Scientist: Which surface of the target, a YcfA-like protein, does this antibody Fv cover? Here are the sequences.

Target: MLGLGNGLCSVRRHVGRIRRTWERVINGEADANLDFDDVITLLMALGFRQRVRGSHHALMRPKLDRPLTLQRAGNKAKPYQVRQVRAVILAYNLDLEV

Starting design: VH: QVQLQESGPGLVAPSQSLSITCTVSGFSLTSYYVNWVRQPPGKGLEWLGMIKTDGSTGYNSALKSRLSISKDNSKSQVFLKMNSLHTDDTARYYCARRRHLSLDYWGQGTTLTVSS VL: DIVLTQSPASLSASVGETVTITCRASGNINDRLAWYQQKQGKSPQLLVYYTQYLNDGVPSRFSGSGSGTQYSLKINSLQPDDFGSYYCQHGGYSTSTFGGGTKLEIK

This is the structural model for those sequences.
Amino acid sequence: MLGLGNGLCSVRRHVGRIRRTWERVINGEADANLDFDDVITLLMALGFRQRVRGSHHALMRPKLDRPLTLQRAGNKAKPYQVRQVRAVILAYNLDLEV
Amino acid sequence: QVQLQESGPGLVAPSQSLSITCTVSGFSLTSYYVNWVRQPPGKGLEWLGMIKTDGSTGYNSALKSRLSISKDNSKSQVFLKMNSLHTDDTARYYCARRRHLSLDYWGQGTTLTVSS
Amino acid sequence: DIVLTQSPASLSASVGETVTITCRASGNINDRLAWYQQKQGKSPQLLVYYTQYLNDGVPSRFSGSGSGTQYSLKINSLQPDDFGSYYCQHGGYSTSTFGGGTKLEIK
């Protein structure tokens, strides 16, 4: 990322990656094949803030009653973590637009 | 305000082609898919197809050989083209925004009559 | 191709009654099901998305449920405004389909 040197191109790729992660989470067809960091990045783009302690990521957002806690175990998000993320997105009707 | 509005020719002869335009406002075609749905008089809803944010499409398999969906992101317009019209293509045609796998905003629809 | 079968095709009910409309899919659709209401002469309106979540502004007397191949929409304490047609819809990644509809009429 840092070595690419093209700021505008890098920003456009980052936004596109977030939207692709969003679509894969909502569609539910790739729950076993999403990078943990991509899921975290998606949540932050949806207005979450994170606190990291060891392998535990606590993600908090206004209007949520309790944090969403995700434990890192390797590079991939676990399917149950993706299901938790999808449920929060749907229950709170979260949106990347705007 | 999210809005979608269909415009089309109203009346078309059999064997000719239909072209309907969906003009959207309040959202970007780079952020949401748009679907086309039709409803013959007195009958149910029939899904026709969709166009995704990247411009790729999906179609109802029964109609796929006759359908083409395209868009112009800069004009906020989605286009439905249907060839080889039959009288049973007479229907109200809707465009609708897809969000969370569902159609959350619909246009008013435009009526197409296929008649000699 | 997924086929959705709605039942009943039509239903007469009185204000205050509770009704249930069902939608059966020809294969597992993994909760990717929506419900729409359409009043005479109007465009359809989204009621429920992803099986169970109410669209903004939809009264809580509507509820969706189901899993796998069997889904339902329940309307508690019918109001006069609830009469019209109801459609289920499966939203796949690249394709979609509607059920045949259920007409809900005042008795």

Colleague: It covers two helical stretches, R19 to N27 and R86 to A91, and the loops after them, including the acidic tail. Numbering runs sequentially along each chain; HC and LC mark the antibody's heavy and light chains. Every structure and binding change here is a model's prediction for that variant's interface, not a measurement.

Scientist: What does HC S28F + LC Y53P do? HC S28 has no lasting target contact, while LC Y53, in CDR-L2, rests against target L90 and A91.

Colleague: It scores far below the starting design, with no reliable binding pose. Proline removes the ring covering that hydrophobic patch and may distort the loop, though the phenylalanine could also be responsible.

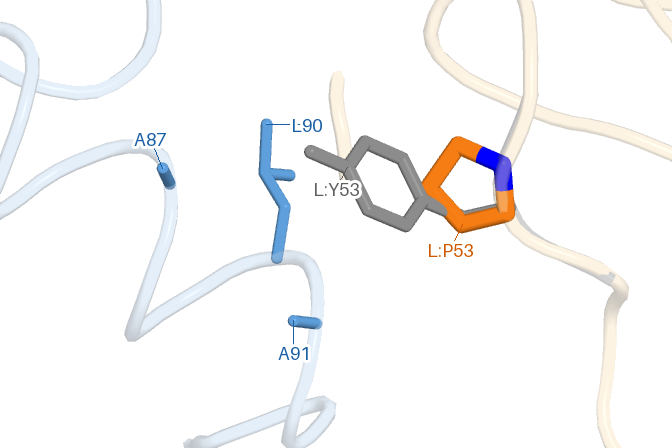
LC Y53P is overlaid on the starting pose near target A87, L90 and A91, with the old side chain gray, the new orange and the target blue. Only one of the repeated predictions is pictured each time, with dashes for its possible hydrogen bonds; only those that persist from model to model count as bonds in the text.

Scientist: And LC Y49L + LC Y93W? Framework LC Y49 touches and hydrogen-bonds to target N93 and L90, the latter through its backbone. LC Y93, in CDR-L3, lies against target N27.

Colleague: It scores about level with the start and is not kept. Leucine only grazes target L90, while tryptophan spans target E23 and N27. Either both changes are tolerated or they offset each other.

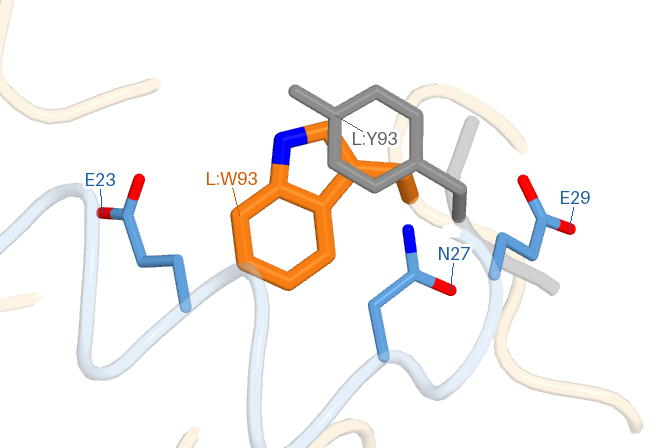
LC Y93W is shown with target E23, N27 and E29.

Scientist: What about HC F27L + HC R99E? HC F27 makes no regular contact. HC R99, in CDR-H3, hydrogen-bonds to target N93 and the L94 backbone, and forms a salt bridge with D95.

Colleague: That falls far below the start, and no dependable pose emerges. Glutamate facing target D95 would turn attraction into repulsion, although the second mutation may contribute.

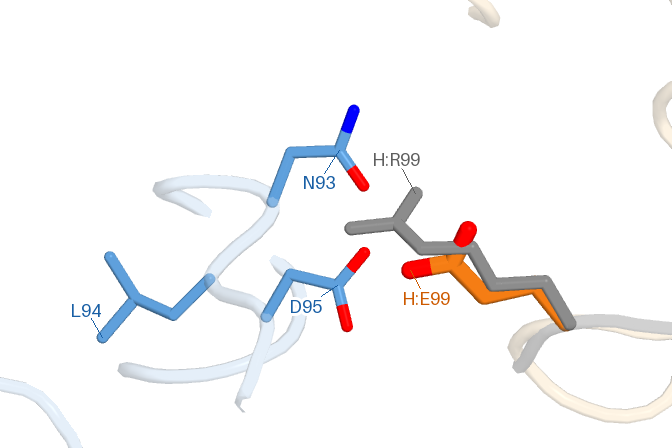
HC R99E is overlaid on the starting pose beside target N93, L94 and D95.

Scientist: In CDR-H1, how does HC S31N + HC Y32K fare? HC S31 has a backbone hydrogen bond to target R19, and HC Y32 hydrogen-bonds to target D95.

Colleague: It scores above the start and becomes the current lead. Asparagine keeps the backbone bond and adds another to target R19, while lysine forms a salt bridge with target D95. Positive charge plausibly suits the acidic tail, but either mutation could drive the gain.

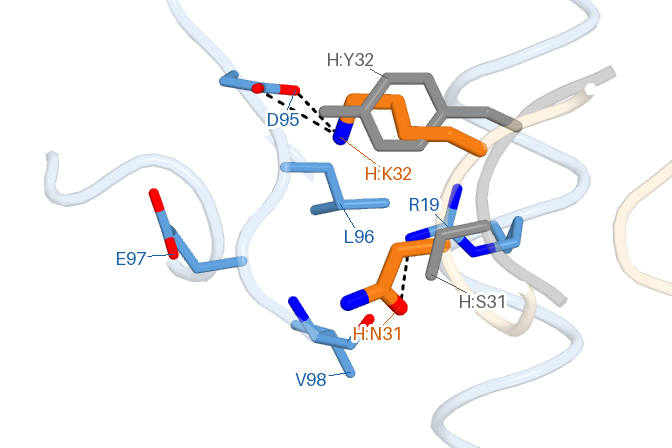
HC S31N + HC Y32K is shown with target R19, D95, L96, E97 and V98.

Scientist: Then HC L101T + LC G92S? HC L101, in CDR-H3, now sits against target I26 and N27. LC G92, in CDR-L3, has no consistent contact.

Colleague: This mutant scores far above the current lead and replaces it. Threonine only brushes target I26 and N27, and serine brushes N27. Elsewhere, HC N31 trades its extra R19 bond for contact with target E97, HC K32 gains a salt bridge to E97, and HC Y33 meets target R19. Perhaps the smaller threonine lets the heavy chain settle differently, but the mutations' contributions aren't separated.

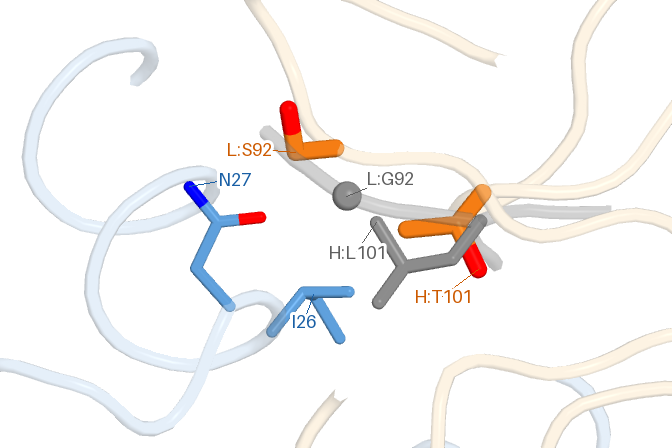
HC L101T + LC G92S is shown with target I26 and N27.

Scientist: What happens with HC R98E + LC N55Q? HC R98, in CDR-H3, has no stable contact, and LC N55, in CDR-L2, grazes target N93.

Colleague: The score is essentially unchanged, so the current lead stays. Glutamate makes no lasting contact either, and glutamine still grazes target N93. A charge reversal seems tolerable where the side chain isn't engaged.

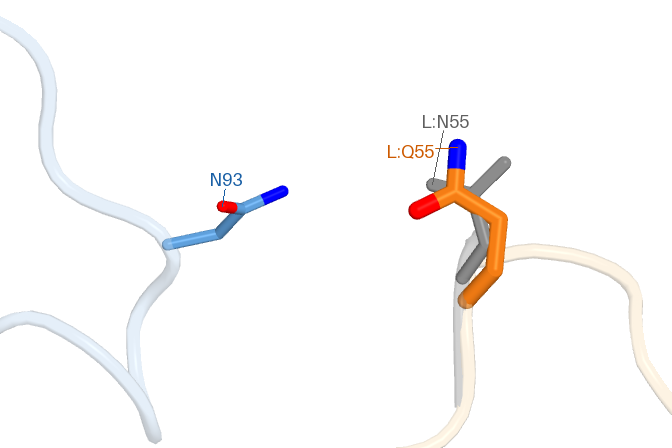
LC N55Q is shown beside target N93.

Scientist: And HC T53S + LC D31E? HC T53, in CDR-H2, skims target R19, while LC D31, in CDR-L1, has no regular partner.

Colleague: It scores on a par with the current lead and isn't adopted. Serine still skims target R19 and glutamate finds no partner, as expected of conservative changes at the margins.

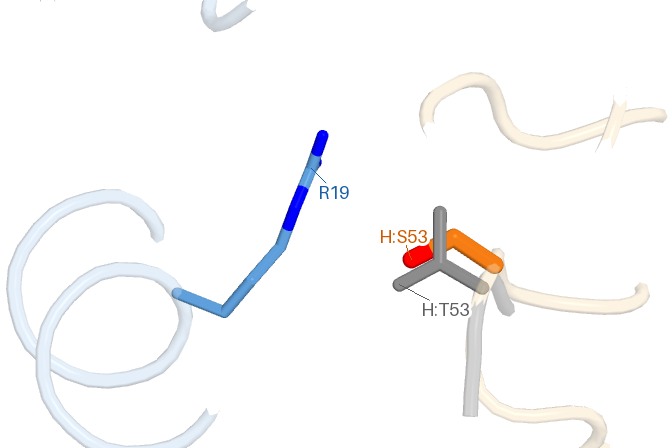
HC T53S is shown beside target R19.

Scientist: How about HC T101L + LC D31E? HC T101 lightly contacts target I26 and N27, and LC D31 is unengaged.

Colleague: That scores below the current lead. Leucine presses against target I26 again and some contacts appear elsewhere, but CDR-H1 loses its E97 contacts and HC Y33 leaves target R19. Since LC D31E seemed harmless before, leucine is the likelier cause: more local hydrophobic contact may cost a better overall fit.

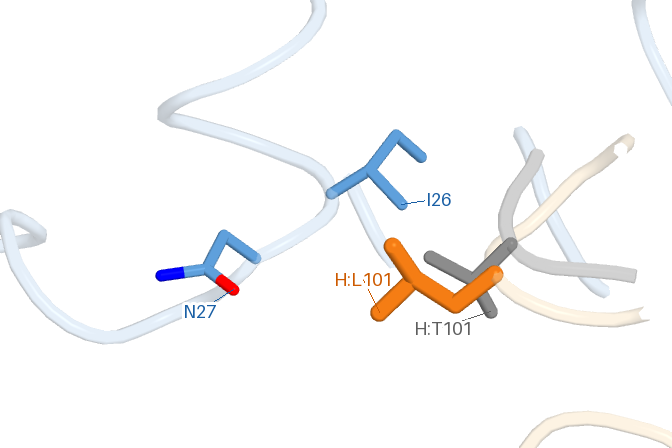
HC T101L is shown with target I26 and N27.

Scientist: What of HC R99N + LC N55Q? In the current lead, HC R99 hydrogen-bonds to target N93's side chain and backbone and lies along D95. LC N55 grazes N93.

Colleague: The mutant lands far below the current lead. Asparagine keeps only a hydrogen bond to target N93, and the salt bridges from HC K32 to target E97 and HC K52 to target E23 disappear. Glutamine's contact is unchanged and was tolerated earlier, which points to arginine's lost reach and charge.

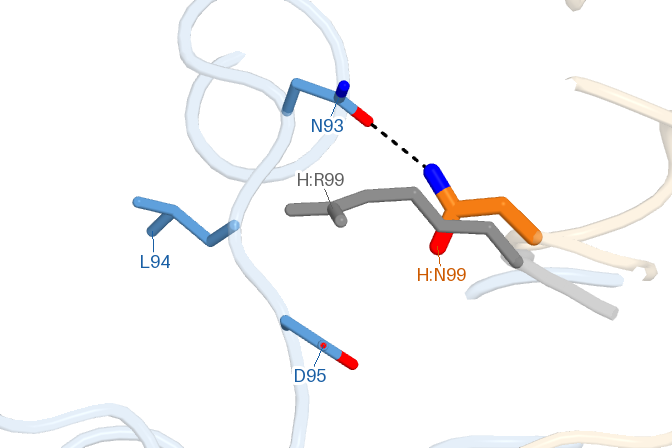
HC R99N is shown with target N93, L94 and D95.

Scientist: And HC R99N + LC S96A? HC R99 has those same contacts, and LC S96, in CDR-L3, has no persistent ones.

Colleague: Again it scores far below the current lead. Asparagine holds only target N93, alanine is unengaged, and HC K32 loses target E97. The same drop with a different partner mutation strengthens the case for arginine.

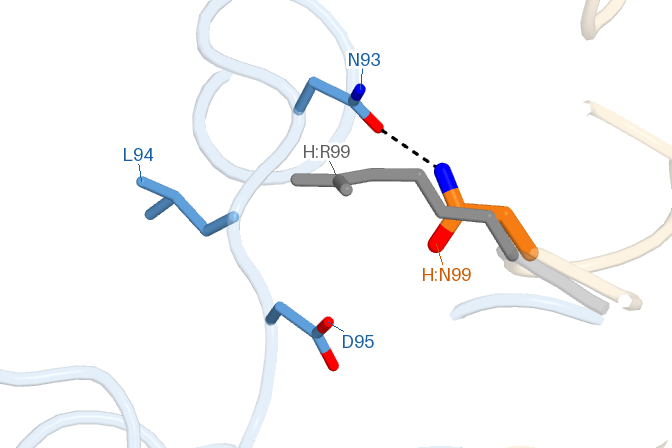
HC R99N, from the mutant with LC S96A, is shown near target N93, L94 and D95.

Scientist: What does LC Y49F + LC Y93F give? LC Y49 contacts target L90 and N93 and bonds to the L90 backbone. LC Y93 now hydrogen-bonds to target W22 and covers E23, I26 and N27.

Colleague: It scores much the same as the current lead, which stays. Both rings keep their packing but lose their hydrogen bonds, suggesting that the hydroxyls add little.

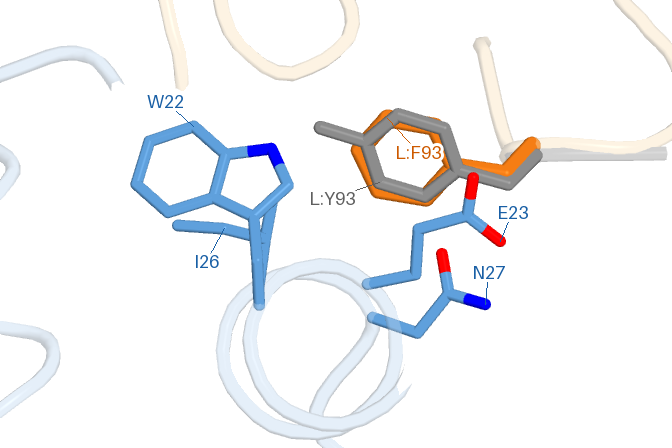
LC Y93F is shown with target W22, E23, I26 and N27.

Scientist: How does HC H100Y + LC Y93N do? HC H100, in CDR-H3, nestles among target W22, I26, L90 and N93 and bonds to the L94 backbone. LC Y93 covers target E23, I26 and N27 and bonds to W22.

Colleague: It comes in below the current lead. Tyrosine keeps most contacts and reaches target I89, including its backbone, but asparagine holds only target N27. The HC K32–E97 and HC K52–E23 salt bridges also go. The larger ring may shift the pose, or the lost LC ring may be the cost.

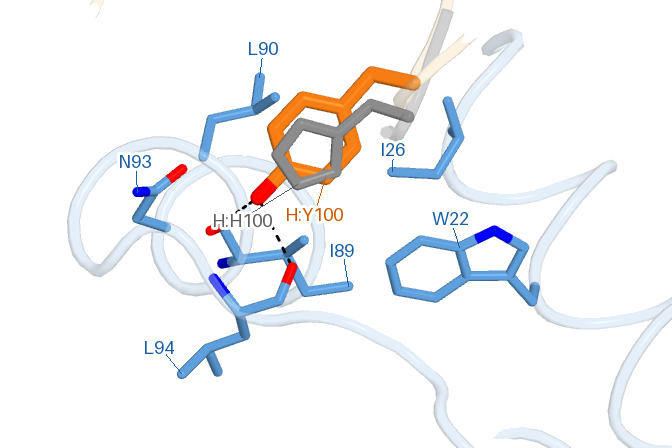
HC H100Y is shown with target W22, I26, I89, L90, N93 and L94.

Scientist: And HC N31S + HC Y33R, in CDR-H1? HC N31 has its backbone bond to target R19 and touches E97. HC Y33 leans on target R19 and hydrogen-bonds to E23.

Colleague: This one scores far below the current lead. Serine keeps only the E97 contact, arginine finds no stable partner, and HC K52 loses target E23. Arginine may be repelled by target R19, though the serine could share the blame.

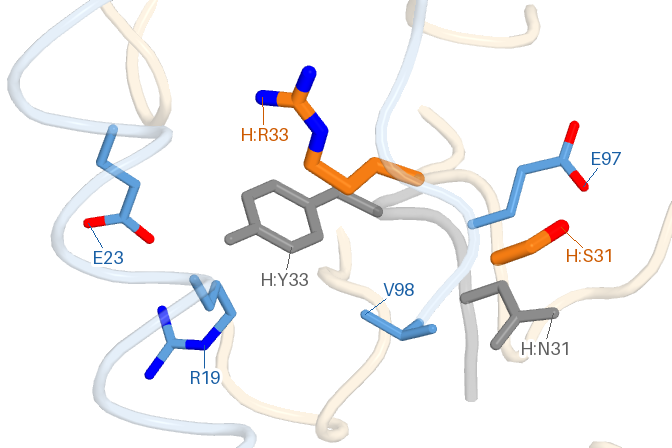
HC N31S + HC Y33R is shown with target R19, E23, E97 and V98.

Scientist: What about HC Y33D + LC Y49V? HC Y33 bridges target R19 and E23, while LC Y49 contacts target L90 and N93.

Colleague: The score drops far below the current lead's. Aspartate has no lasting contact, and valine scarcely reaches target L90. Neither charge at HC 33 engages, suggesting that tyrosine's shape matters. Leucine at LC 49 lost similar contacts without an overall penalty, but valine isn't thereby cleared.

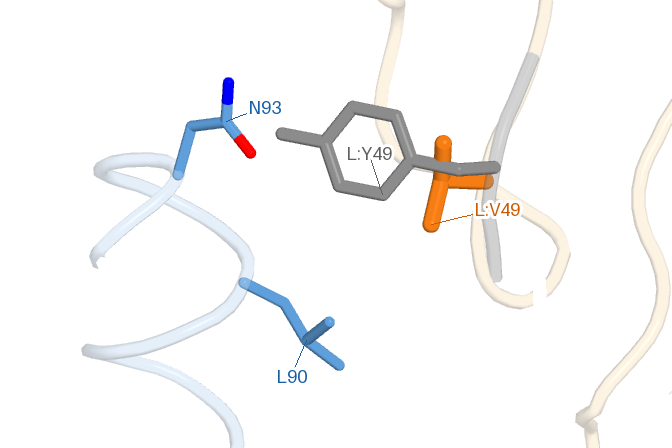
LC Y49V is shown with target L90 and N93.

Scientist: And HC H100R + LC N55T? HC H100 sits among target W22, I26, L90 and N93, bonded to the L94 backbone. LC N55 brushes target N93.

Colleague: It scores far below the current lead. Arginine keeps those contacts and adds a bond to target N93, while threonine loses touch. CDR-H1 loses its E97 contacts and backbone bond to target R19. The local contacts don't explain the drop; placing a charge in a largely hydrophobic pocket may be costly.

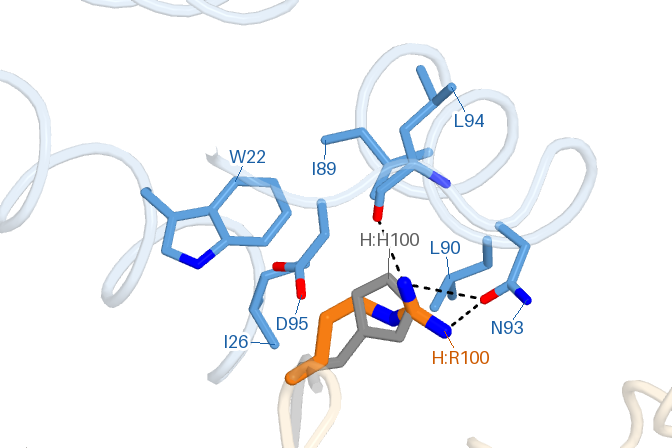
HC H100R is shown with target W22, I26, I89, L90, N93, L94 and D95.

Scientist: Which design is best overall?

Colleague: The one carrying HC S31N + HC Y32K + HC L101T + LC G92S. It scores far above the start, with a confidently predicted interface.

Final design: VH: QVQLQESGPGLVAPSQSLSITCTVSGFSLTNKYVNWVRQPPGKGLEWLGMIKTDGSTGYNSALKSRLSISKDNSKSQVFLKMNSLHTDDTARYYCARRRHTSLDYWGQGTTLTVSS VL: DIVLTQSPASLSASVGETVTITCRASGNINDRLAWYQQKQGKSPQLLVYYTQYLNDGVPSRFSGSGSGTQYSLKINSLQPDDFGSYYCQHGSYSTSTFGGGTKLEIK

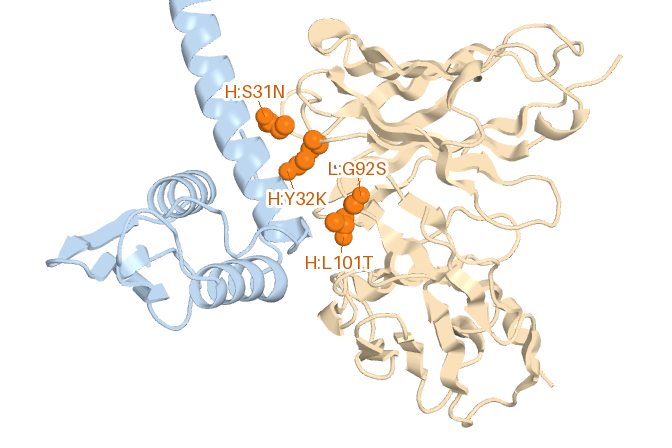
The final complex is shown with the target pale blue, the binder pale orange and the side chains changed from the start as orange spheres.

Scientist: So what does this target want from a binder?

Colleague: The predictions favor long, positive side chains at the tail: HC R99 at target N93 and D95, and HC K32 at D95 and E97, with HC N31 alongside. On the first helix, they favor HC Y33 across target R19 and E23, with HC K52 pairing with E23. Histidine at HC 100 suits the pocket of target W22, I26 and L90, with threonine preferred to leucine at HC 101, alongside LC S92.

Light-chain rings at 49, 50, 53 and 93 cover the helices, though the hydroxyls at 49 and 93 look dispensable, and LC N30 and LC R32 engage target E29. Since the mutations came in pairs, the warnings are inferences: avoid shortening or reversing the charge of HC R99, charging HC 33, enlarging HC 100, or putting proline at LC 53.